# Designing an antibody Fv against a Cellulosilyticum DUF6514 protein

The target was a DUF6514 family protein from Cellulosilyticum. Its site was a largely helical surface, with exposed aliphatic side chains among many acidic ones. All structures and binding effects described here were computed, not measured.

Target sequence: MTIEKVLVGKNDLPLGTVNYYMIKKLGYYGEDFYGVEVAESSSDQMTSHIEYFSENAAEANELVTALYKNSVSGVHLQEVIDELIH

Starting Fv: VH: EVQLVESGGGLVQPGGSLRLSCVASGLSFRISIMSWVRQAPGKGLEWVSAIKGKRGTTYYSDSVKGRFTISRDSSMNTLYLQMDSLRVEDTAVYFCARQGFGIVNGPVHLSSEFNYWGQGTLVTVSS VL: QSVVTQPPSVSAAPGQKVTISCSGGSFATDGSYFSWYQQLPGTAPKLLIYDNNQRSSGIPDRFSGSKSGTSATLDITGLQTGDEADYYCGTVDSSRNAGVFGGGTKLTVL

Structure prediction before any mutation:
Amino acid sequence: MTIEKVLVGKNDLPLGTVNYYMIKKLGYYGEDFYGVEVAESSSDQMTSHIEYFSENAAEANELVTALYKNSVSGVHLQEVIDELIH
Amino acid sequence: EVQLVESGGGLVQPGGSLRLSCVASGLSFRISIMSWVRQAPGKGLEWVSAIKGKRGTTYYSDSVKGRFTISRDSSMNTLYLQMDSLRVEDTAVYFCARQGFGIVNGPVHLSSEFNYWGQGTLVTVSS
Amino acid sequence: QSVVTQPPSVSAAPGQKVTISCSGGSFATDGSYFSWYQQLPGTAPKLLIYDNNQRSSGIPDRFSGSKSGTSATLDITGLQTGDEADYYCGTVDSSRNAGVFGGGTKLTVL
């Protein structure tokens, strides 16, 4: 369950708007776990893709920023995370 | 603050070997694409090699392919360049750099955005 | 070998404008992205421009980049003596998965 969501960047593209959020969830003992949400909106559609990948806030912010700067689409998010992290 | 510090340069004879190291701090090595770029004395920049991802996919320029091996130790935030069968034309300052990536509807590929650089280590190949 | 071409030198007086060109090789396309680097004497290169026209953090707006077809340009306005350096363009040959730098341009401010 996402407990924090901070906008890192937004791209206005011909297909619509893509928002890149750094997100956080808490574990059972309150440990932080960070990830990214790529939220895509076009005329009548809203989609979100979520991946959690790091206990380190600075690392997560760095990767979310890179995803934003590279305009990574939501459908490719898991592949990119798998290639870089896993 | 991001720092990249190269070491291991020196004088070596043709046909010899040398191993360069680059220690990174202030960035997540795990999610970075790391590269070597060299500059021969009085010459321009030449991209040499890159390594990306946890699986360690490697890329090499044609000029070093088969002779140089890029590797990393993410637990030590250290990038390596093993240089074998060295030639006089390999004489250069070797820079460690963080290289950007791009994505176009698929795999992660290299970009030309080198946003952090070390100060370089000199390799001289001479008899 | 992937080759990108720059003029070997350019010069202008303080306060003036220079333009440095970067001609992509046969591998470059309309979709190619270019970057620009400044190298002051005795130092490592510094990123000025990425993605054709995006300034790196801390780079003043008198540095600007642009792309036309498979060629890129770096414009420097309001030249200062501290701008005297070597300038490199960079791109990627995607068919080889390889970075490519231009040969460099020496800027003299006189």

Numbering runs sequentially along each chain, not by an antibody scheme. Binder residues are marked VH or VL, and unmarked residues belong to the target. Each variant was compared with its parent, the best design up to that point.

1. VH Ser28Tyr replaced a CDR-H1 serine that lay against Glu59 and hydrogen-bonded to it. With this swap, the binder was predicted to end up binding about as well as before, so the parent stayed. The tyrosine rested on Ala58 and Glu59 without the hydrogen bond, perhaps trading a polar contact for extra surface.

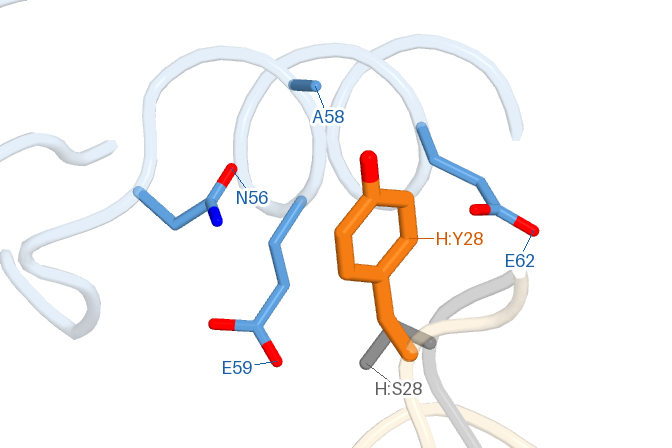
VH Ser28Tyr near Ala58 and Glu59, with the old side chain gray, the new one orange and target residues blue. Each close-up shows one of several predicted models, with close polar atoms joined by dashes; only those that persist from model to model count as bonds in the text.

2. VH Ile31Asn/Phe101Ser changed a CDR-H1 isoleucine that contacted Glu59, Glu62, Leu63 and Ile85, and a CDR-H3 phenylalanine that sat on Ala66 and Leu84. The modelled grip loosened sharply, and the variant was dropped. Neither new residue could be placed reliably. Small polar side chains probably covered this hydrophobic patch poorly, though the two effects could not be separated.

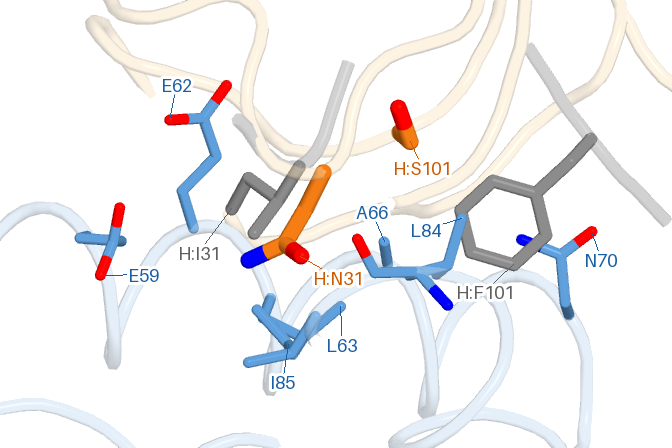
VH Ile31Asn/Phe101Ser laid onto the parent's pose, near Leu63, Ala66, Leu84 and Ile85.

3. VH Asn105Trp enlarged a CDR-H3 residue that only grazed His76. The swap was a predicted setback for binding and was not kept. The tryptophan's placement was uncertain, so crowding by the indole was no more than a guess at the cause.

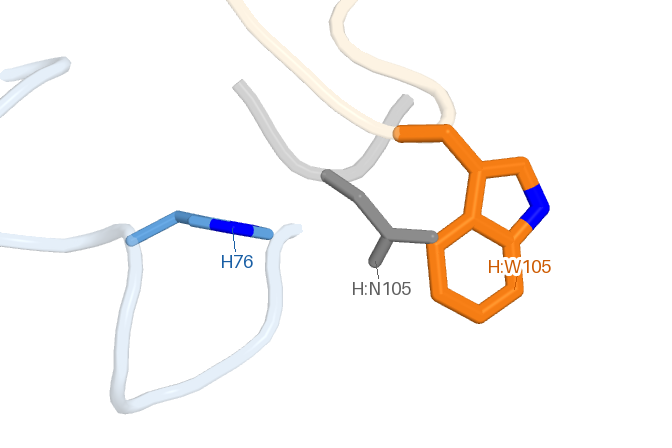
VH Asn105Trp beside target His76.

4. VH Gly102Leu added a side chain where CDR-H3 just brushed Asn70. This variant was expected to bind more tightly, and it became the parent. The leucine also made only marginal contact with Asn70, so contacts did not explain the gain. Replacing a flexible glycine may have steadied the loop.

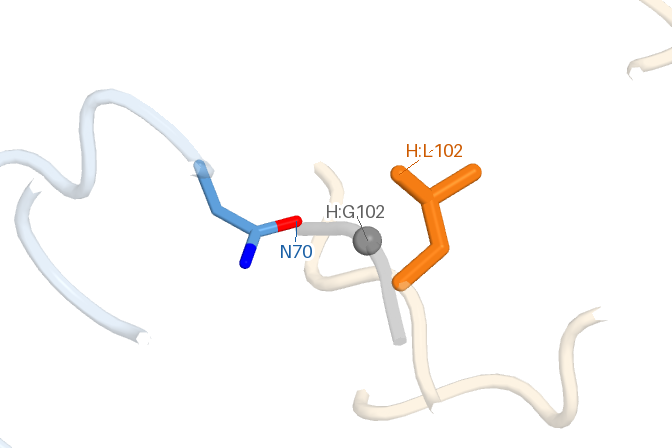
VH Gly102Leu beside target Asn70.

5. VH Leu27Ser altered a CDR-H1 residue with no persistent target contact. The computed association was about as strong as in the parent, which was retained. The serine did not engage the target either, and VH Lys54 lost its contact with Ile85, apparently at little cost.

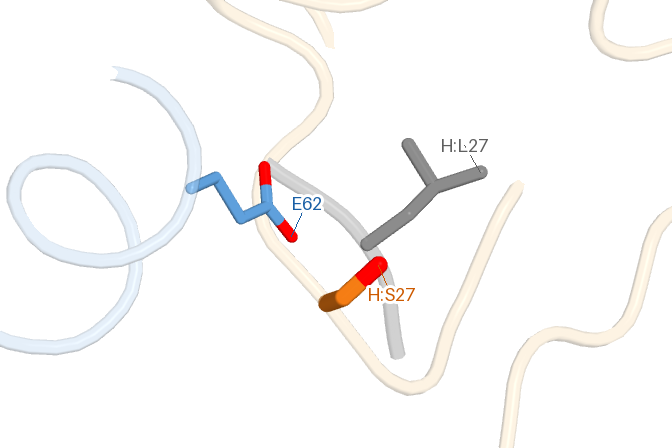
VH Leu27Ser with target Glu62.

6. VH Arg30Gly removed a CDR-H1 arginine that formed a salt bridge with Glu59, hydrogen-bonded to the Phe53 backbone and leaned on Ile85. Predicted binding ended up about where it had been, and the arginine stayed. Glycine scarcely reached Glu59 and Leu84, and backbone hydrogen bonds between VH Asn105 and His76 and between VH Val108 and Glu83 disappeared. However, VH Lys54 took over the pairing with Glu59, which may have compensated.

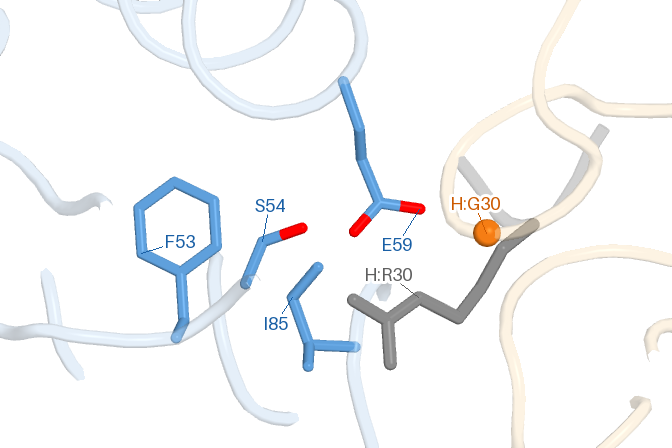
VH Arg30Gly near Phe53, Glu59 and Ile85.

7. VH Pro107Arg replaced a CDR-H3 proline at the fringe of Glu79 and Glu83. The predicted grip tightened, and the swap was carried forward. The arginine only skimmed Glu83, and the backbone hydrogen bond between VH Asn105 and His76 was lost, so direct contacts offered no explanation. Longer-range attraction to the acidic helix, or release of proline's backbone constraint, could have helped.

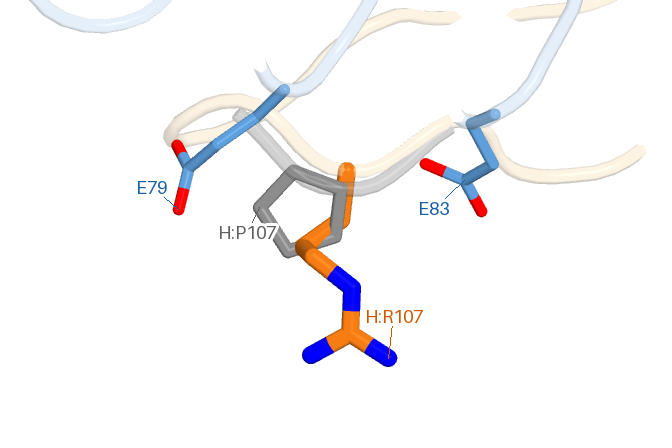
VH Pro107Arg near Glu79 and Glu83.

8. VH Arg107Lys exchanged that arginine, in glancing contact with Glu83, for the other strongly basic residue. The change was computed to be neutral for binding, and the parent stood. Lysine lay against Glu79 and formed a salt bridge with it. This suggested that positive charge, or simply the absence of proline, mattered more than a particular ion pair.

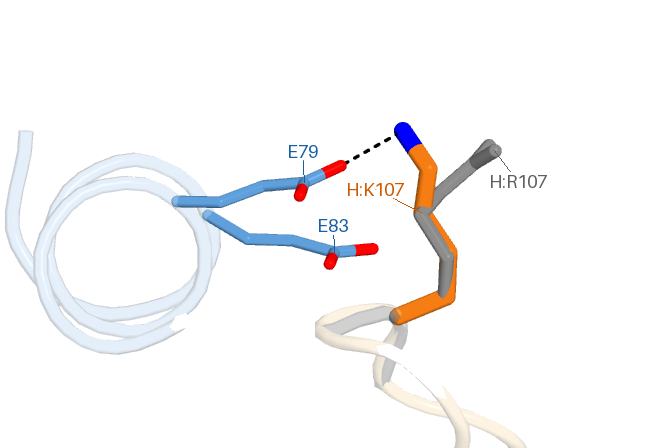
VH Arg107Lys near Glu79 and Glu83.

9. VH Gly53Arg/Arg98Lys changed a CDR-H2 glycine that hardly met Glu83 and Leu84, and a CDR-H3 arginine salt-bridged to Glu62. The variant was expected to bind far more weakly and was discarded. VH Lys98 kept the bridge, while VH Arg53 lay along Leu84, Ile85 and His86 and hydrogen-bonded to the Ile85 backbone. Meanwhile VH Ser28 lost a hydrogen bond to Glu62, and VH Arg30 came off Ile85. The added bulk may have disturbed the neighbouring loop, but neither swap was tested alone.

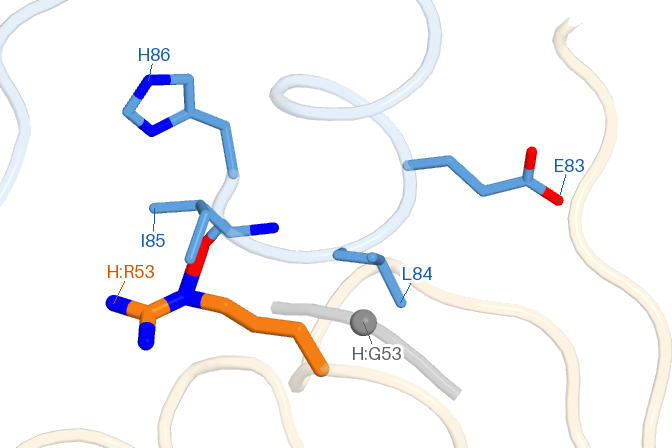
VH Gly53Arg near Glu83, Leu84, Ile85 and His86.

10. VH Phe101Leu/Asn115Asp replaced the ring on Ala66 and Leu84, along with a CDR-H3 asparagine that made no lasting target contact. The modelled association was stronger than in the parent, and both swaps were kept. VH Leu101 made a backbone hydrogen bond to Asn70, while VH Asp115 stayed unengaged. VH Glu113 gained a salt bridge to Lys69, and VH Ser28 now hydrogen-bonded to Glu59, with a backbone bond replacing its earlier one to Glu62. Contacts of VH Ile31 with Ile85 and VH Lys54 with His86 lapsed. The loops seemed to have resettled, and either swap could have been responsible.

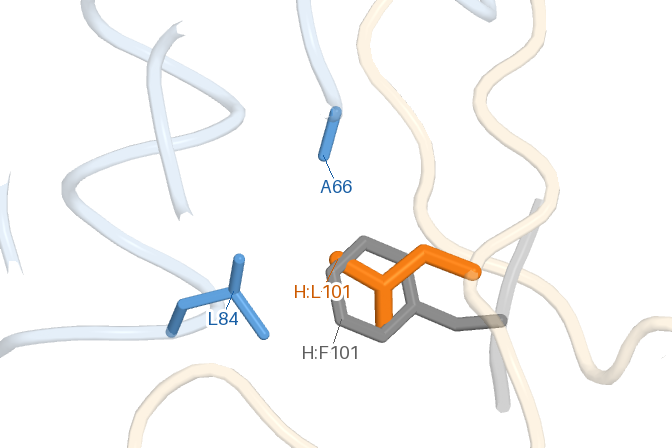
VH Phe101Leu near Ala66 and Leu84.

11. VH Ser28Arg replaced the serine now hydrogen-bonded to Glu59 and Glu62. In the prediction, the binder ended up binding worse, so serine stayed. Arginine touched Glu59 without forming a salt bridge or keeping those bonds. VH Leu101 traded its Asn70 bond for contact with Leu84, and VH Gly106 gained a backbone bond to His76. Since tyrosine had been tolerated earlier, disruption of this parent's hydrogen bonds seemed a likelier cause than size alone.

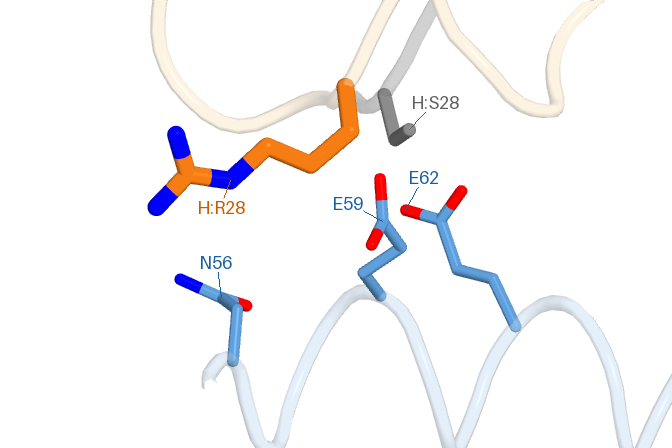
VH Ser28Arg near Asn56, Glu59 and Glu62.

12. VH Ile103Gln changed a CDR-H3 isoleucine nestled against Asn70, Val72 and Val80, with a backbone hydrogen bond to Asn70. The computed grip loosened greatly, and the swap was rejected. Glutamine still reached the valines but no longer held Asn70. Added packing by VH Leu101 and VH Val108 did not make up for what was probably a polar amide in a hydrophobic niche.

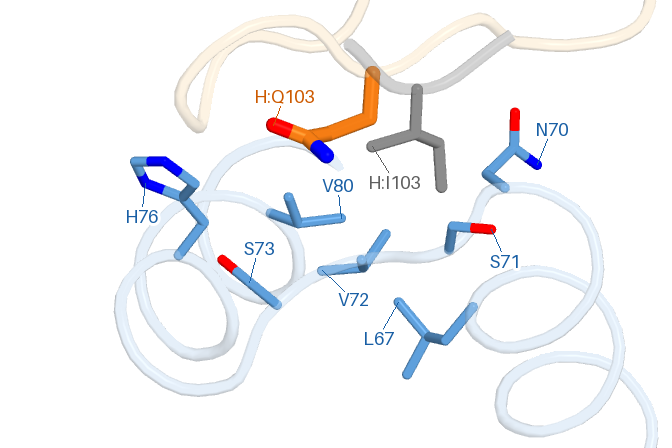
VH Ile103Gln among Leu67, Asn70, Val72 and Val80.

13. VH Arg55Lys replaced a CDR-H2 arginine that rested on His86 and hydrogen-bonded to the backbones of Asp82 and His86. The swap was predicted to be neutral, leaving the parent in place. Lysine kept only the packing on His86, suggesting that these hydrogen bonds near the target's C-terminus added little.

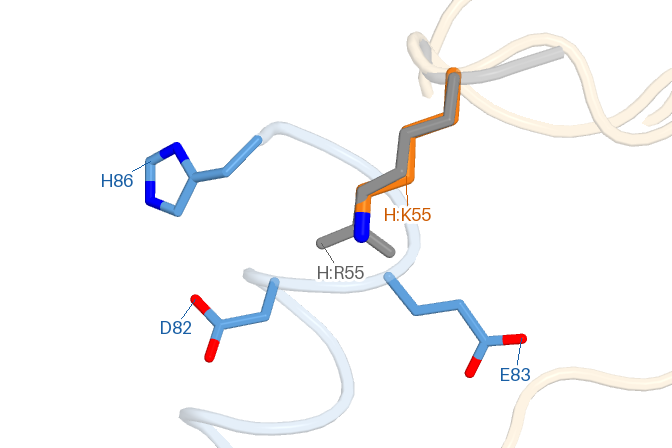
VH Arg55Lys near Asp82, Glu83 and His86.

14. VH Val108Asn/VL Tyr50Glu changed a CDR-H3 valine that sat on Glu83 and Leu84, with a backbone hydrogen bond to Glu83, and a framework tyrosine lying against Lys69. The variant was expected to bind more weakly and was set aside. The asparagine hydrogen-bonded to Glu83 and the Val80 backbone and still touched Leu84. VL Glu50 paired with Lys69, but VH Glu113 lost that same partner, so the new salt bridge probably brought little net benefit.

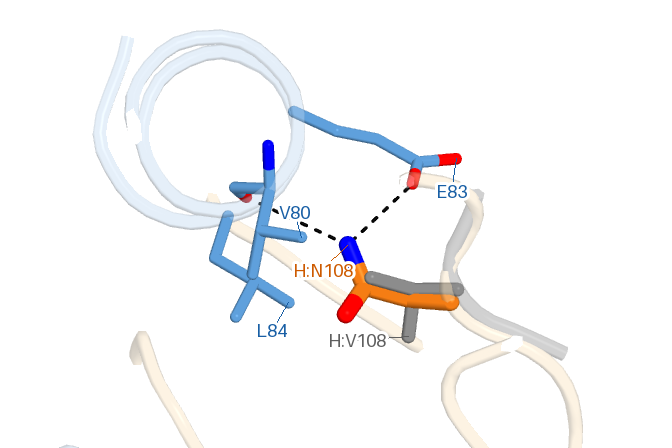
VH Val108Asn near Val80, Glu83 and Leu84.

15. VH Val108Asn alone replaced the same valine on Glu83 and Leu84. Computed binding was again weaker than in the parent, and valine stayed. Asparagine kept the backbone bond and the Leu84 contact and added hydrogen bonds to Glu83 and the Val80 backbone, but neither it nor VH Lys52 packed against Glu83 any longer. The new bonds probably failed to repay the cost of stripping water from the amide.

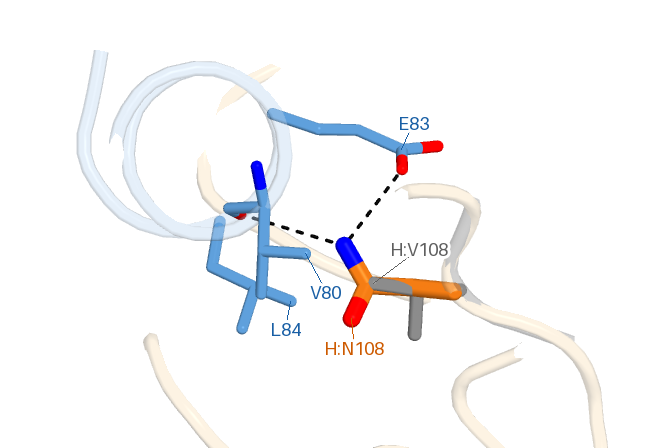
The single swap VH Val108Asn with Val80, Glu83 and Leu84.

16. VH Ile103His/Gly106His changed the isoleucine on Asn70, Val72 and Val80, and a glycine that lightly brushed His76, Glu79, Val80 and Glu83. The binder was predicted to end up binding far worse, and the parent was retained. Both histidines contacted His76 and hydrogen-bonded to Glu79, while VH Val108 shifted from Leu84 to Val80. Losing the aliphatic side chain at VH position 103 was a plausible cause, as with glutamine, although VH His106 may have contributed.

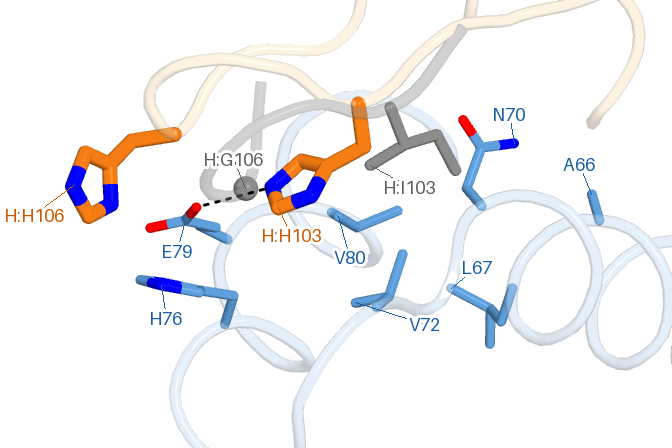
VH Ile103His/Gly106His near Asn70, Val72, His76, Glu79 and Val80.

The best design was variant 10, carrying VH Phe101Leu/Gly102Leu/Pro107Arg/Asn115Asp with VL unchanged. It was predicted to bind far better than the starting Fv, and its interface was modelled with confidence.

Final Fv: VH: EVQLVESGGGLVQPGGSLRLSCVASGLSFRISIMSWVRQAPGKGLEWVSAIKGKRGTTYYSDSVKGRFTISRDSSMNTLYLQMDSLRVEDTAVYFCARQGLLIVNGRVHLSSEFDYWGQGTLVTVSS VL: QSVVTQPPSVSAAPGQKVTISCSGGSFATDGSYFSWYQQLPGTAPKLLIYDNNQRSSGIPDRFSGSKSGTSATLDITGLQTGDEADYYCGTVDSSRNAGVFGGGTKLTVL

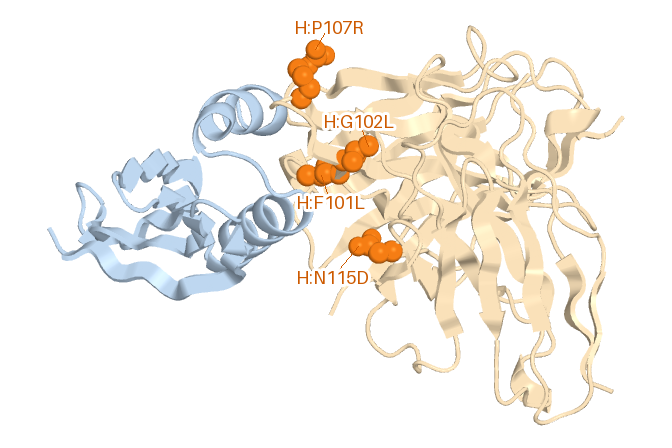
The final complex, with the target pale blue, the binder pale orange and side chains that differ from the start as orange spheres.

Against this target, the predictions favored a VH-dominated interface with aliphatic side chains on the hydrophobic surface. The clearest cases were VH Ile103 on Val72 and Val80, and VH Val108 on Glu83 and Leu84. Paired swaps also pointed, less firmly, to hydrophobic residues at VH positions 31 and 101. Around these, VH Ser28 supplied hydrogen bonds, and VH Arg30, VH Arg98, VH Lys52 and VH Glu113 paired with Glu59, Glu62, Glu83 and Lys69 respectively, although VH Arg30 had appeared dispensable in an earlier parent.

The predictions also preferred leucine to glycine at VH position 102 and a basic residue to proline at VH position 107, and they favored VH Leu101 and VH Asp115 as a pair. They argued against polar side chains at VH positions 103 and 108, arginine at VH position 28, tryptophan at VH position 105 and the VH Gly53Arg/Arg98Lys combination. Preserving the hydrophobic contacts served predicted binding better than exchanging them for extra hydrogen bonds.